Researcher: The target is a minor capsid protein, with this sequence: MSLDFLDSVMDAIENNVDLKDMKLRTAILKPESIALLLTPNNDKQGYQDGSYERSFSFNLNASSKQEMKVIDVLNAISAYFDNAEIDSIQSQNGSFVLEDKETTSVTNIVSVSDDGTFIYSAGFKIKLYIESEEK

The starting design is an 83-residue minibinder: GISLKQMASLIREEVKEFVDENLNASAVEVYGNPYSGKYVVFVYSEDGLVTEEDIEKLREFLEEKFPDEDIKIKLYQILPLRN

Predicted structure:
């Protein structure tokens, strides 16, 4: 059973936040896109029945020549992420239950590239409960 | 003096050489932060091939090559779910 939390988080963002035509993706950052990129901070807490809790940390890095657009989009995502009910983000295959979510760093500038493209970032963390796969 | 862009380019050359010889990174990017005057190195890894220990080695290397520069390294994992 594939752990589908990235798809669930990305779908929740895409369905609930106006991304102003920016593409949300999990790959290397491209112009007019928002890259969801995992960072090292993956804790795991197991239970005797084979279930466990696992945390994932990630950044959303956003790129556009329109600085205010980038800031506004990331702030809107952070506001959504902070305010959404935990049960509104669900696995489509039963691989996890979302236990907690938080914004871990506020929207901040990373860089302006050679061609005047702004890069901003925001940080997030989620905690998943994952049931045993035993039939 | 040397510009933010010129220094980022020098750092990028050294990072690329280190990565080509020592790491299994998918890509590297180097940017200058115009508000702090500092630099950030993005290291992109697939399947956990680059570890925090690898990043610490890169940090030590950059501290030796650029002792007067403030260089931050961010390790990102790329997952094959969307592009």
């Amino acid at each position: 059973m594939s752990l589908d939390f990235l798809d669930s988080v990305m779908d929740a963002i895409e369905n609930n936040v106006d991304l102003k035509d920016m593409k949300l993706r999990t790959a290397i950052l491209k112009p007019e896109s928002i890259a969801l990129l995992l960072t090292p901070n993956n804790d795991k807490q197991g239970y005797q029945d084979g279930s466990y809790e696992r945390s994932f940390s990630f950044n959303l890095n956003a790129s556009s020549k329109q600085e205010m657009k980038v800031i506004d989009v990331l702030n809107a995502i952070s506001a959504y992420f902070d305010n959404a009910e935990i049960d509104s983000i669900q696995s489509q295959n039963g691989s996890f239950v979302l236990e907690d979510k938080e914004t871990t760093s506020v929207t901040n500038i990373v860089s302006v590239s050679d061609d005047g493209t702004f890069i901003y970032s925001a940080g997030f963390k989620i905690k998943l409960y994952i049931e045993s796969e035993e039939k | 003096g040397i510009s933010l862009k010129q220094m980022a380019s020098l750092i990028r050359e050294e990072v690329k050489e280190f990565v080509d010889e020592n790491l299994n990174a998918s890509a590297v990017e180097v940017y200058g932060n115009p508000y702090s005057g500092k630099y950030v190195v993005f290291v992109y890894s697939e399947d956990g091939l680059v570890t925090e220990e690898d990043i610490e080695k890169l940090r030590e290397f950059l501290e030796e090559k650029f002792p007067d520069e403030d260089i931050k390294i961010k390790l990102y994992q790329i997952l094959p779910l969307r592009n």

What is the site like?

Modeller: The target's strands present L37, L38, N59, N61, I109 to S113 and I119. Its loops add T26 to L29, T39, P40 and D114, and its helical part includes L6, M10 and the acidic D7, D11 and E14. Every structure and binding outcome here is computed from a modelled interface, not measured.

Researcher: What does K5R/F42N/E52D/R82E do to the binder?

Modeller: The starting design, our parent, has no reliable placement on the target, so the old residues have no contacts to assign. Predicted affinity falls. The variant is also unplaced, leaving the loss unexplained, and the parent stays.

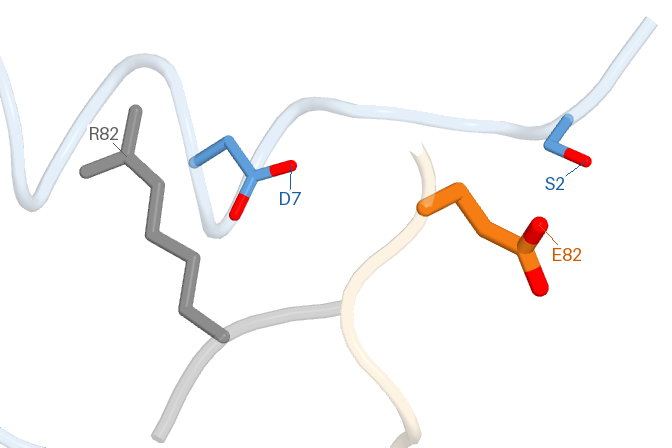
R82E near target S2 and D7, with the old binder laid onto the new pose, the old side chain gray, the new one orange and target residues blue. In every panel, a dashed line is a polar contact in that particular model; only those that persist from model to model count as bonds in the text.

Researcher: And E29S/Y31L?

Modeller: Both sit in the binder's first strand, with no definable partners. The pair is predicted to be harmful and is dropped. Again there is no dependable pose to show why.

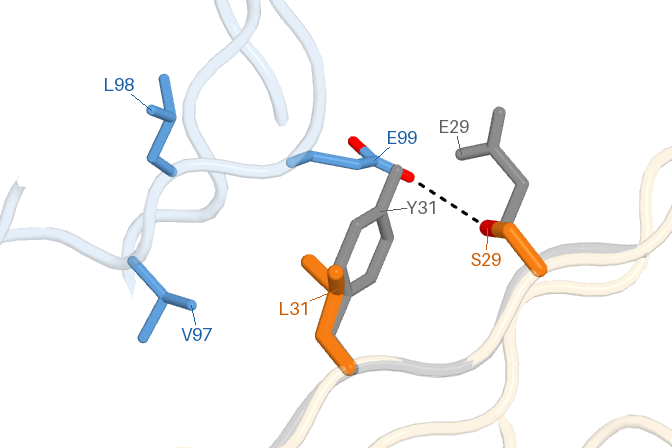
E29S/Y31L near target V97, L98 and E99, with the old binder laid onto the new pose.

Researcher: What about Q77M, in the third strand?

Modeller: Q77 has no assignable contacts. Computed binding is about level, so the parent stays. However, M77 now lies against target L38, and their backbones share a hydrogen bond, as neighbouring strands do.

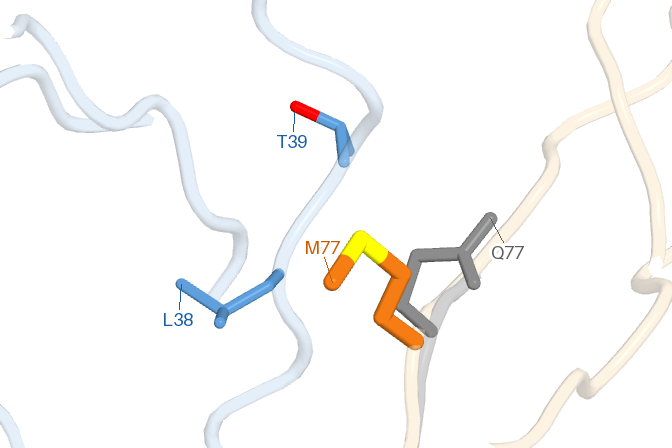
Q77M with target L38 and T39.

Researcher: How does K5F/Q77I fare?

Modeller: Neither Q77 nor K5, in the first helix, has a settled partner. Predicted affinity rises sharply, and this becomes the parent. F5 rests on target S113 and D114, while I77 meets target L38 through packing and a backbone hydrogen bond. Branched isoleucine favors strands and may steady that pairing, but this round cannot divide the credit.

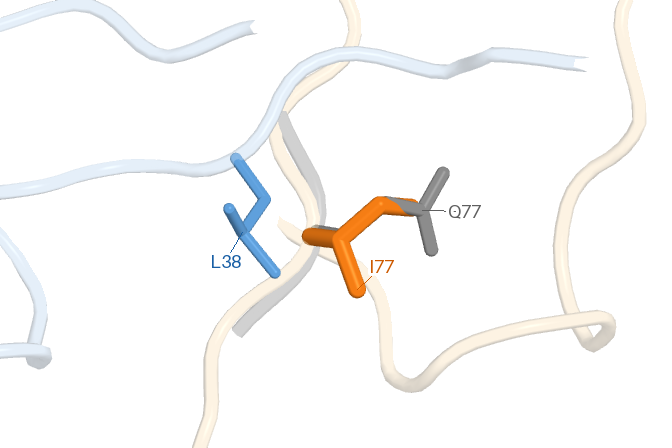
Q77I with target L38.

Researcher: What happens with Y76R/L81Y?

Modeller: Y76, in the third strand, lies against target L37, T39 and N59 and hydrogen bonds to N59 and N61. L81, in the binder's tail, touches target L6. Computed binding goes down steeply, so the parent stays. The variant has no reliable pose, perhaps because flexible, charged arginine cannot replace tyrosine's ring and hydroxyl, though L81Y may contribute.

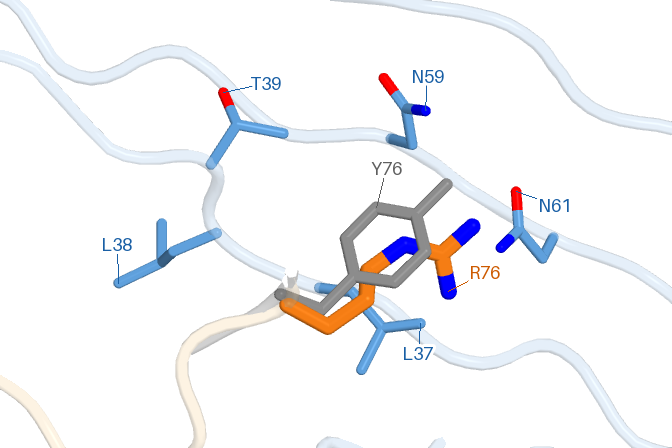
Y76R laid onto the parent's pose, with target L37, L38, T39, N59 and N61.

Researcher: And F5K/K38V/K72E/I77L?

Modeller: F5 touches target S113 and D114, and I77 pairs with target L38. The binder's strand residues K38 and K72 have no lasting contacts. The set is predicted to impair binding and is dropped. K5 forms a salt bridge with target D114 but leaves S113, while L77 keeps the backbone bond and loses the packing. The lost packing may outweigh the new charge pair.

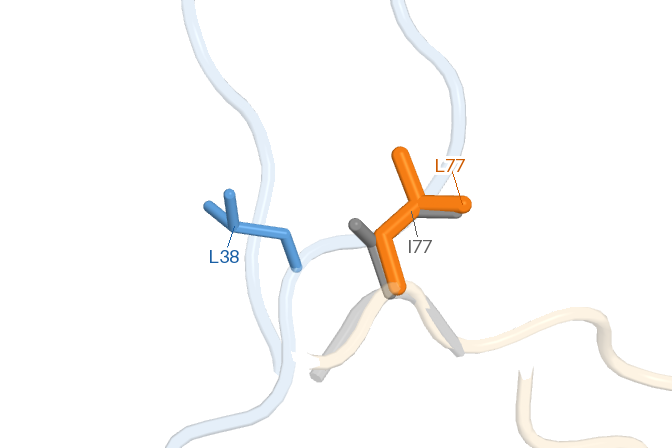
I77L with target L38.

Researcher: What comes of F5K/I11L/Y44F/K65L?

Modeller: F5 rests on target S113 and D114, and Y44, in the second strand, on target I28 and L37. The binder's helical I11 and K65 make no steady contact. There is a large predicted loss, and the parent stays. The pose becomes uncertain. The changes at 5 and 44 are the likelier causes, but neither is isolated.

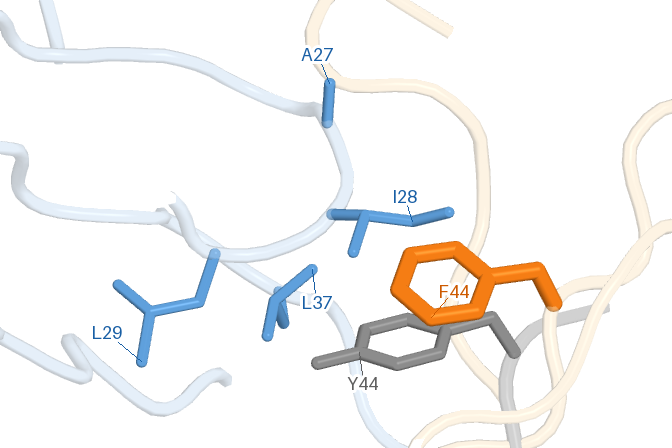
Y44F laid onto the parent's pose, with target A27, I28, L29 and L37.

Researcher: What about N33Q alone?

Modeller: N33, in the first strand, only grazes target I109, V110 and S111. Predicted affinity falls, so asparagine stays. Q33 hydrogen bonds to the backbone of target V110, and binder F42 gains packing there too. These added contacts do not explain the loss.

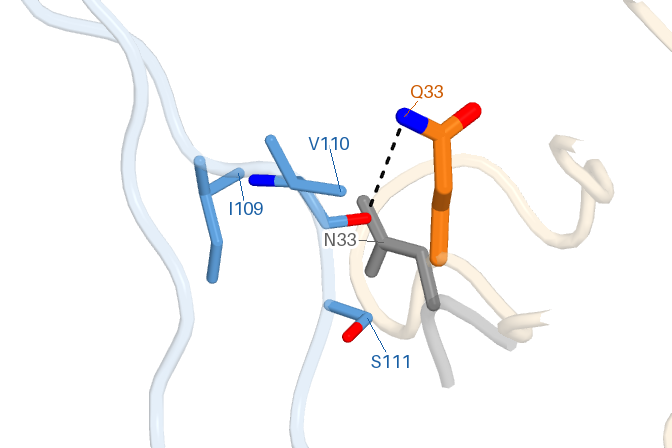
N33Q with target I109, V110 and S111.

Researcher: And Y31F/R82Y?

Modeller: Y31 sits against target S111 and I119. R82, in the tail, forms salt bridges with target D7, D11 and E14, leans on M10 and bonds to T26 through its backbone. The pair is predicted to be very harmful and is discarded. No clear pose remains. Removing a positive charge from an acidic patch is a plausible cause, although Y31's hydroxyl could also matter.

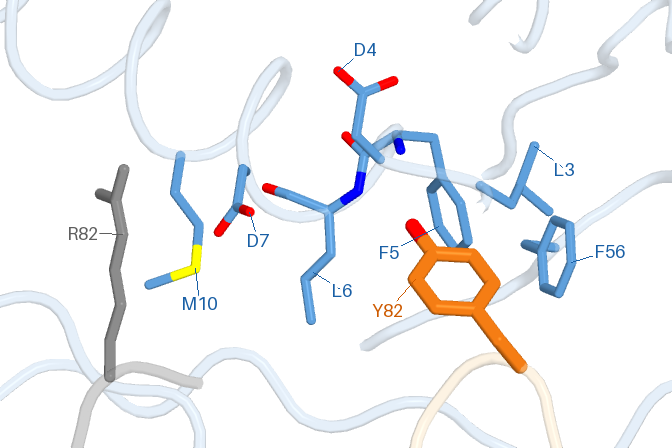
R82Y laid onto the parent's pose, with target residues including L6, D7 and M10.

Researcher: How does N33I/L75S/R82N/N83E do?

Modeller: R82 holds that acidic patch, and L75, in the third strand, touches target P40. N33 brushes target I109 to S111, and the terminal N83 brushes target R25 and A27. Computed binding goes far down, leaving the parent in place. The variant cannot be placed reliably. A more negative tail probably suits the acidic helix poorly, and serine offers P40 little nonpolar surface.

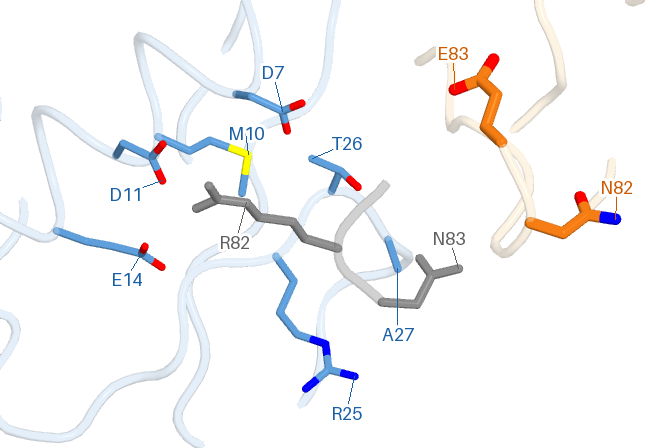
R82N/N83E laid onto the parent's pose, with target D7, M10, D11, E14 and R25 to A27.

Researcher: What does Y44L do by itself?

Modeller: Y44 lies on target I28 and L37. Predicted affinity falls sharply, so tyrosine stays. With leucine the pose is no longer dependable, suggesting that this patch needs the ring's reach or shape as well as nonpolar character.

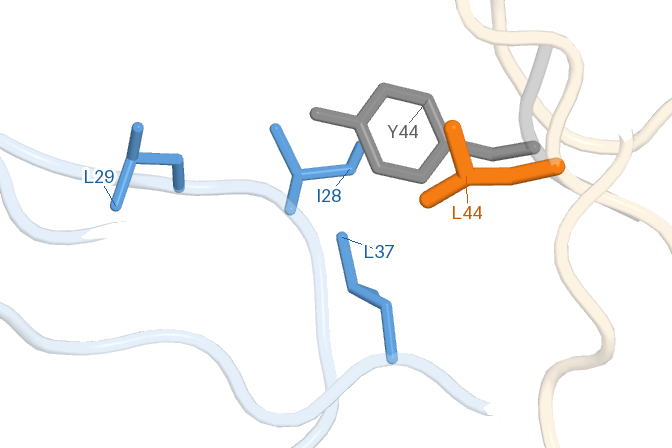
Y44L with target I28, L29 and L37.

Researcher: And Y44R/E52V?

Modeller: Y44 has those same partners, and E52, in the second helix, touches target P40. The result is another large predicted loss, and neither change is kept. There is no settled pose. Arginine would bring charge to a nonpolar patch, though the effect of E52V cannot be separated.

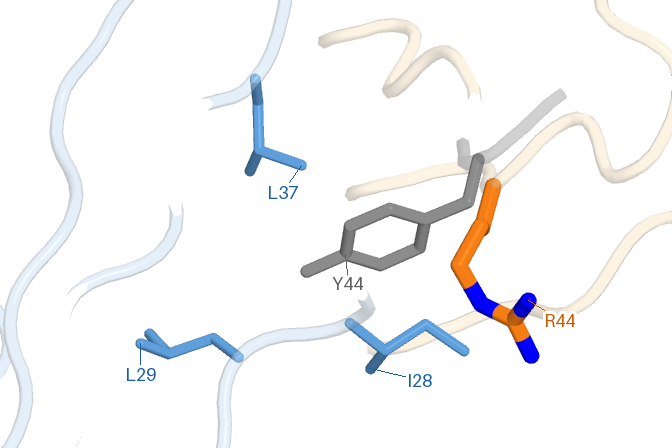
Y44R laid onto the parent's pose, with target I28, L29 and L37.

Researcher: What about G32V?

Modeller: G32, in the first strand, scarcely reaches target S111 and V112. The change is predicted to improve binding and joins the parent. V32 makes a backbone-to-backbone hydrogen bond with target V112, and binder F42 now meets target V110. Valine probably holds the strand in a pairing shape better than flexible glycine.

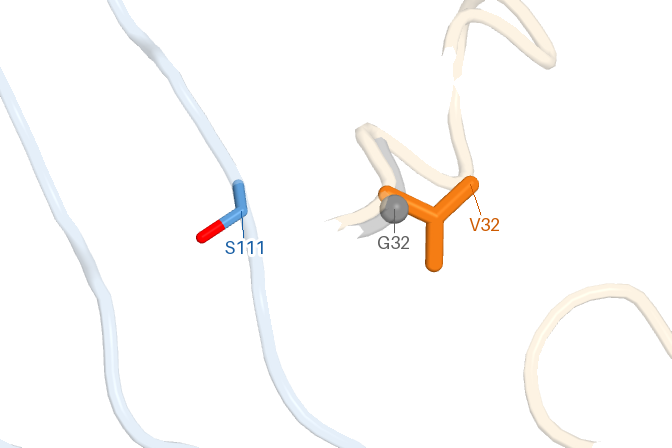
G32V with target S111.

Researcher: How does G1S/L23M/K72E/L81G fare?

Modeller: The binder's loop residues G1 and L23 and strand residue K72 lack steady contacts, and L81 now only skims target T26. Computed binding goes up, making this the parent. G81 still skims T26, the others gain no partners, and binder F42 loses its contact with target V110. The contacts leave this gain unexplained.

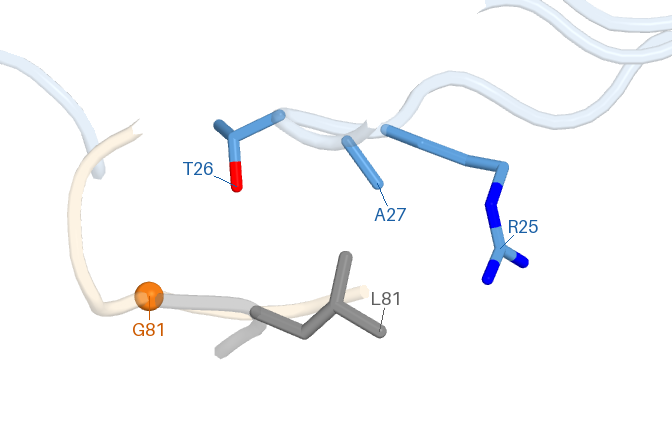
L81G with target R25, T26 and A27.

Researcher: And L79M?

Modeller: L79, in the tail, rests on target L38. The change is predicted to be harmless but no real help, so the parent stays. M79 keeps that contact, reaches target L6 and hydrogen bonds through its backbone to target T26. Extra contacts need not bring a predicted gain.

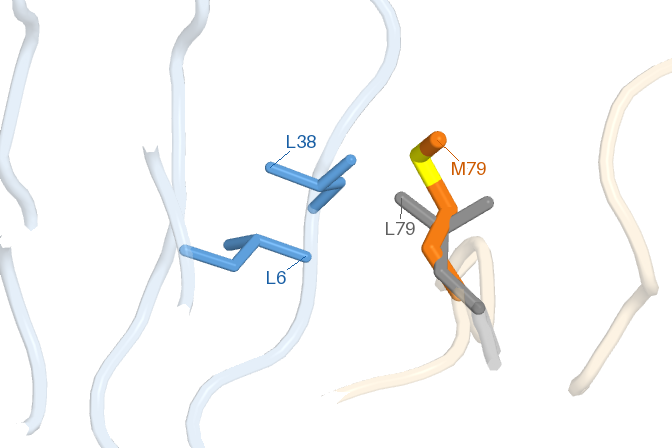
L79M with target L6 and L38.

Researcher: What happens with F5K/A8V/Y44F/G81L?

Modeller: F5 touches target S113 and D114, Y44 touches target I28 and L37, and G81 grazes target T26. A8, in the first helix, has no steady partner. Predicted affinity falls steeply, and the set is dropped. K5 trades the S113 contact for a salt bridge with D114, F44 keeps its packing, L81 settles on T26 and V8 gains nothing. Elsewhere, binder V32 and R82 lose their backbone bonds to target V112 and T26. The binder may have shifted, but no single change can be blamed.

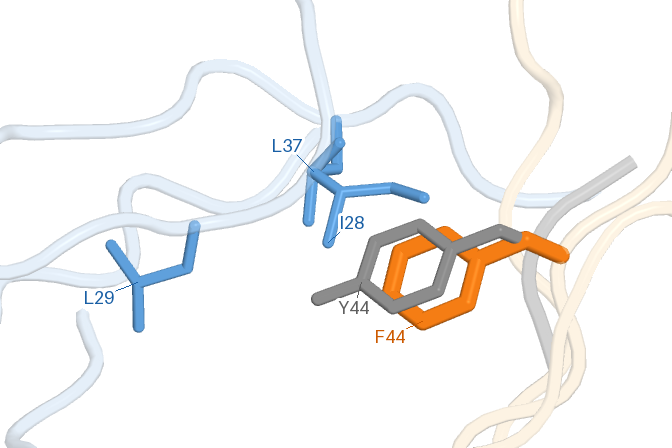
Y44F with target I28, L29 and L37.

Researcher: Which design is best overall?

Modeller: The one from round 14, carrying G1S/K5F/L23M/G32V/K72E/Q77I/L81G. Its predicted binding is far better than the start's, and its interface is modelled with confidence.

Its sequence is: SISLFQMASLIREEVKEFVDENMNASAVEVYVNPYSGKYVVFVYSEDGLVTEEDIEKLREFLEEKFPDEDIEIKLYIILPGRN

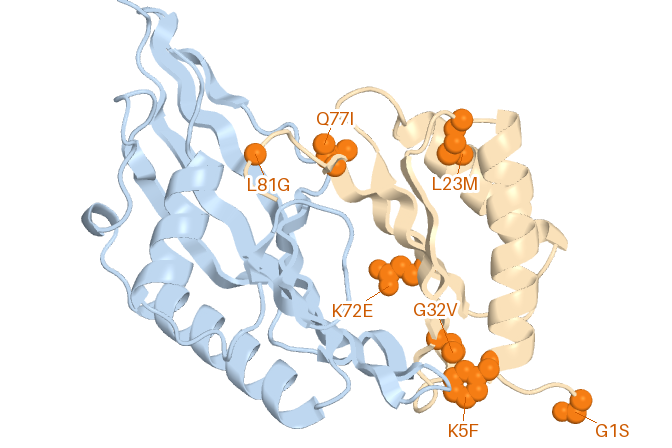
The final complex, with the target pale blue, the binder pale orange and side chains that differ from the start as orange spheres.

Researcher: So what does this target want from a binder?

Modeller: The predictions favor branched, strand-forming residues where the backbones pair: binder V32 beside target V112, and binder I77 beside target L38. Around them they favor aromatics, with F5 on target S113 and D114, Y31 on target S111 and I119, Y44 on target I28 and L37, and Y76 reaching target N59 and N61. Nonpolar L75 and L79 cover target P40 and L38, and positive R82 meets target D11 and E14.

The clearest thing to avoid is leucine at binder position 44, followed by glutamine at 33, since each brings a predicted loss alone. The predictions also disfavor lysine at 5, arginine at 44 or 76, and losing the positive charge at 82, though that evidence comes from combined changes.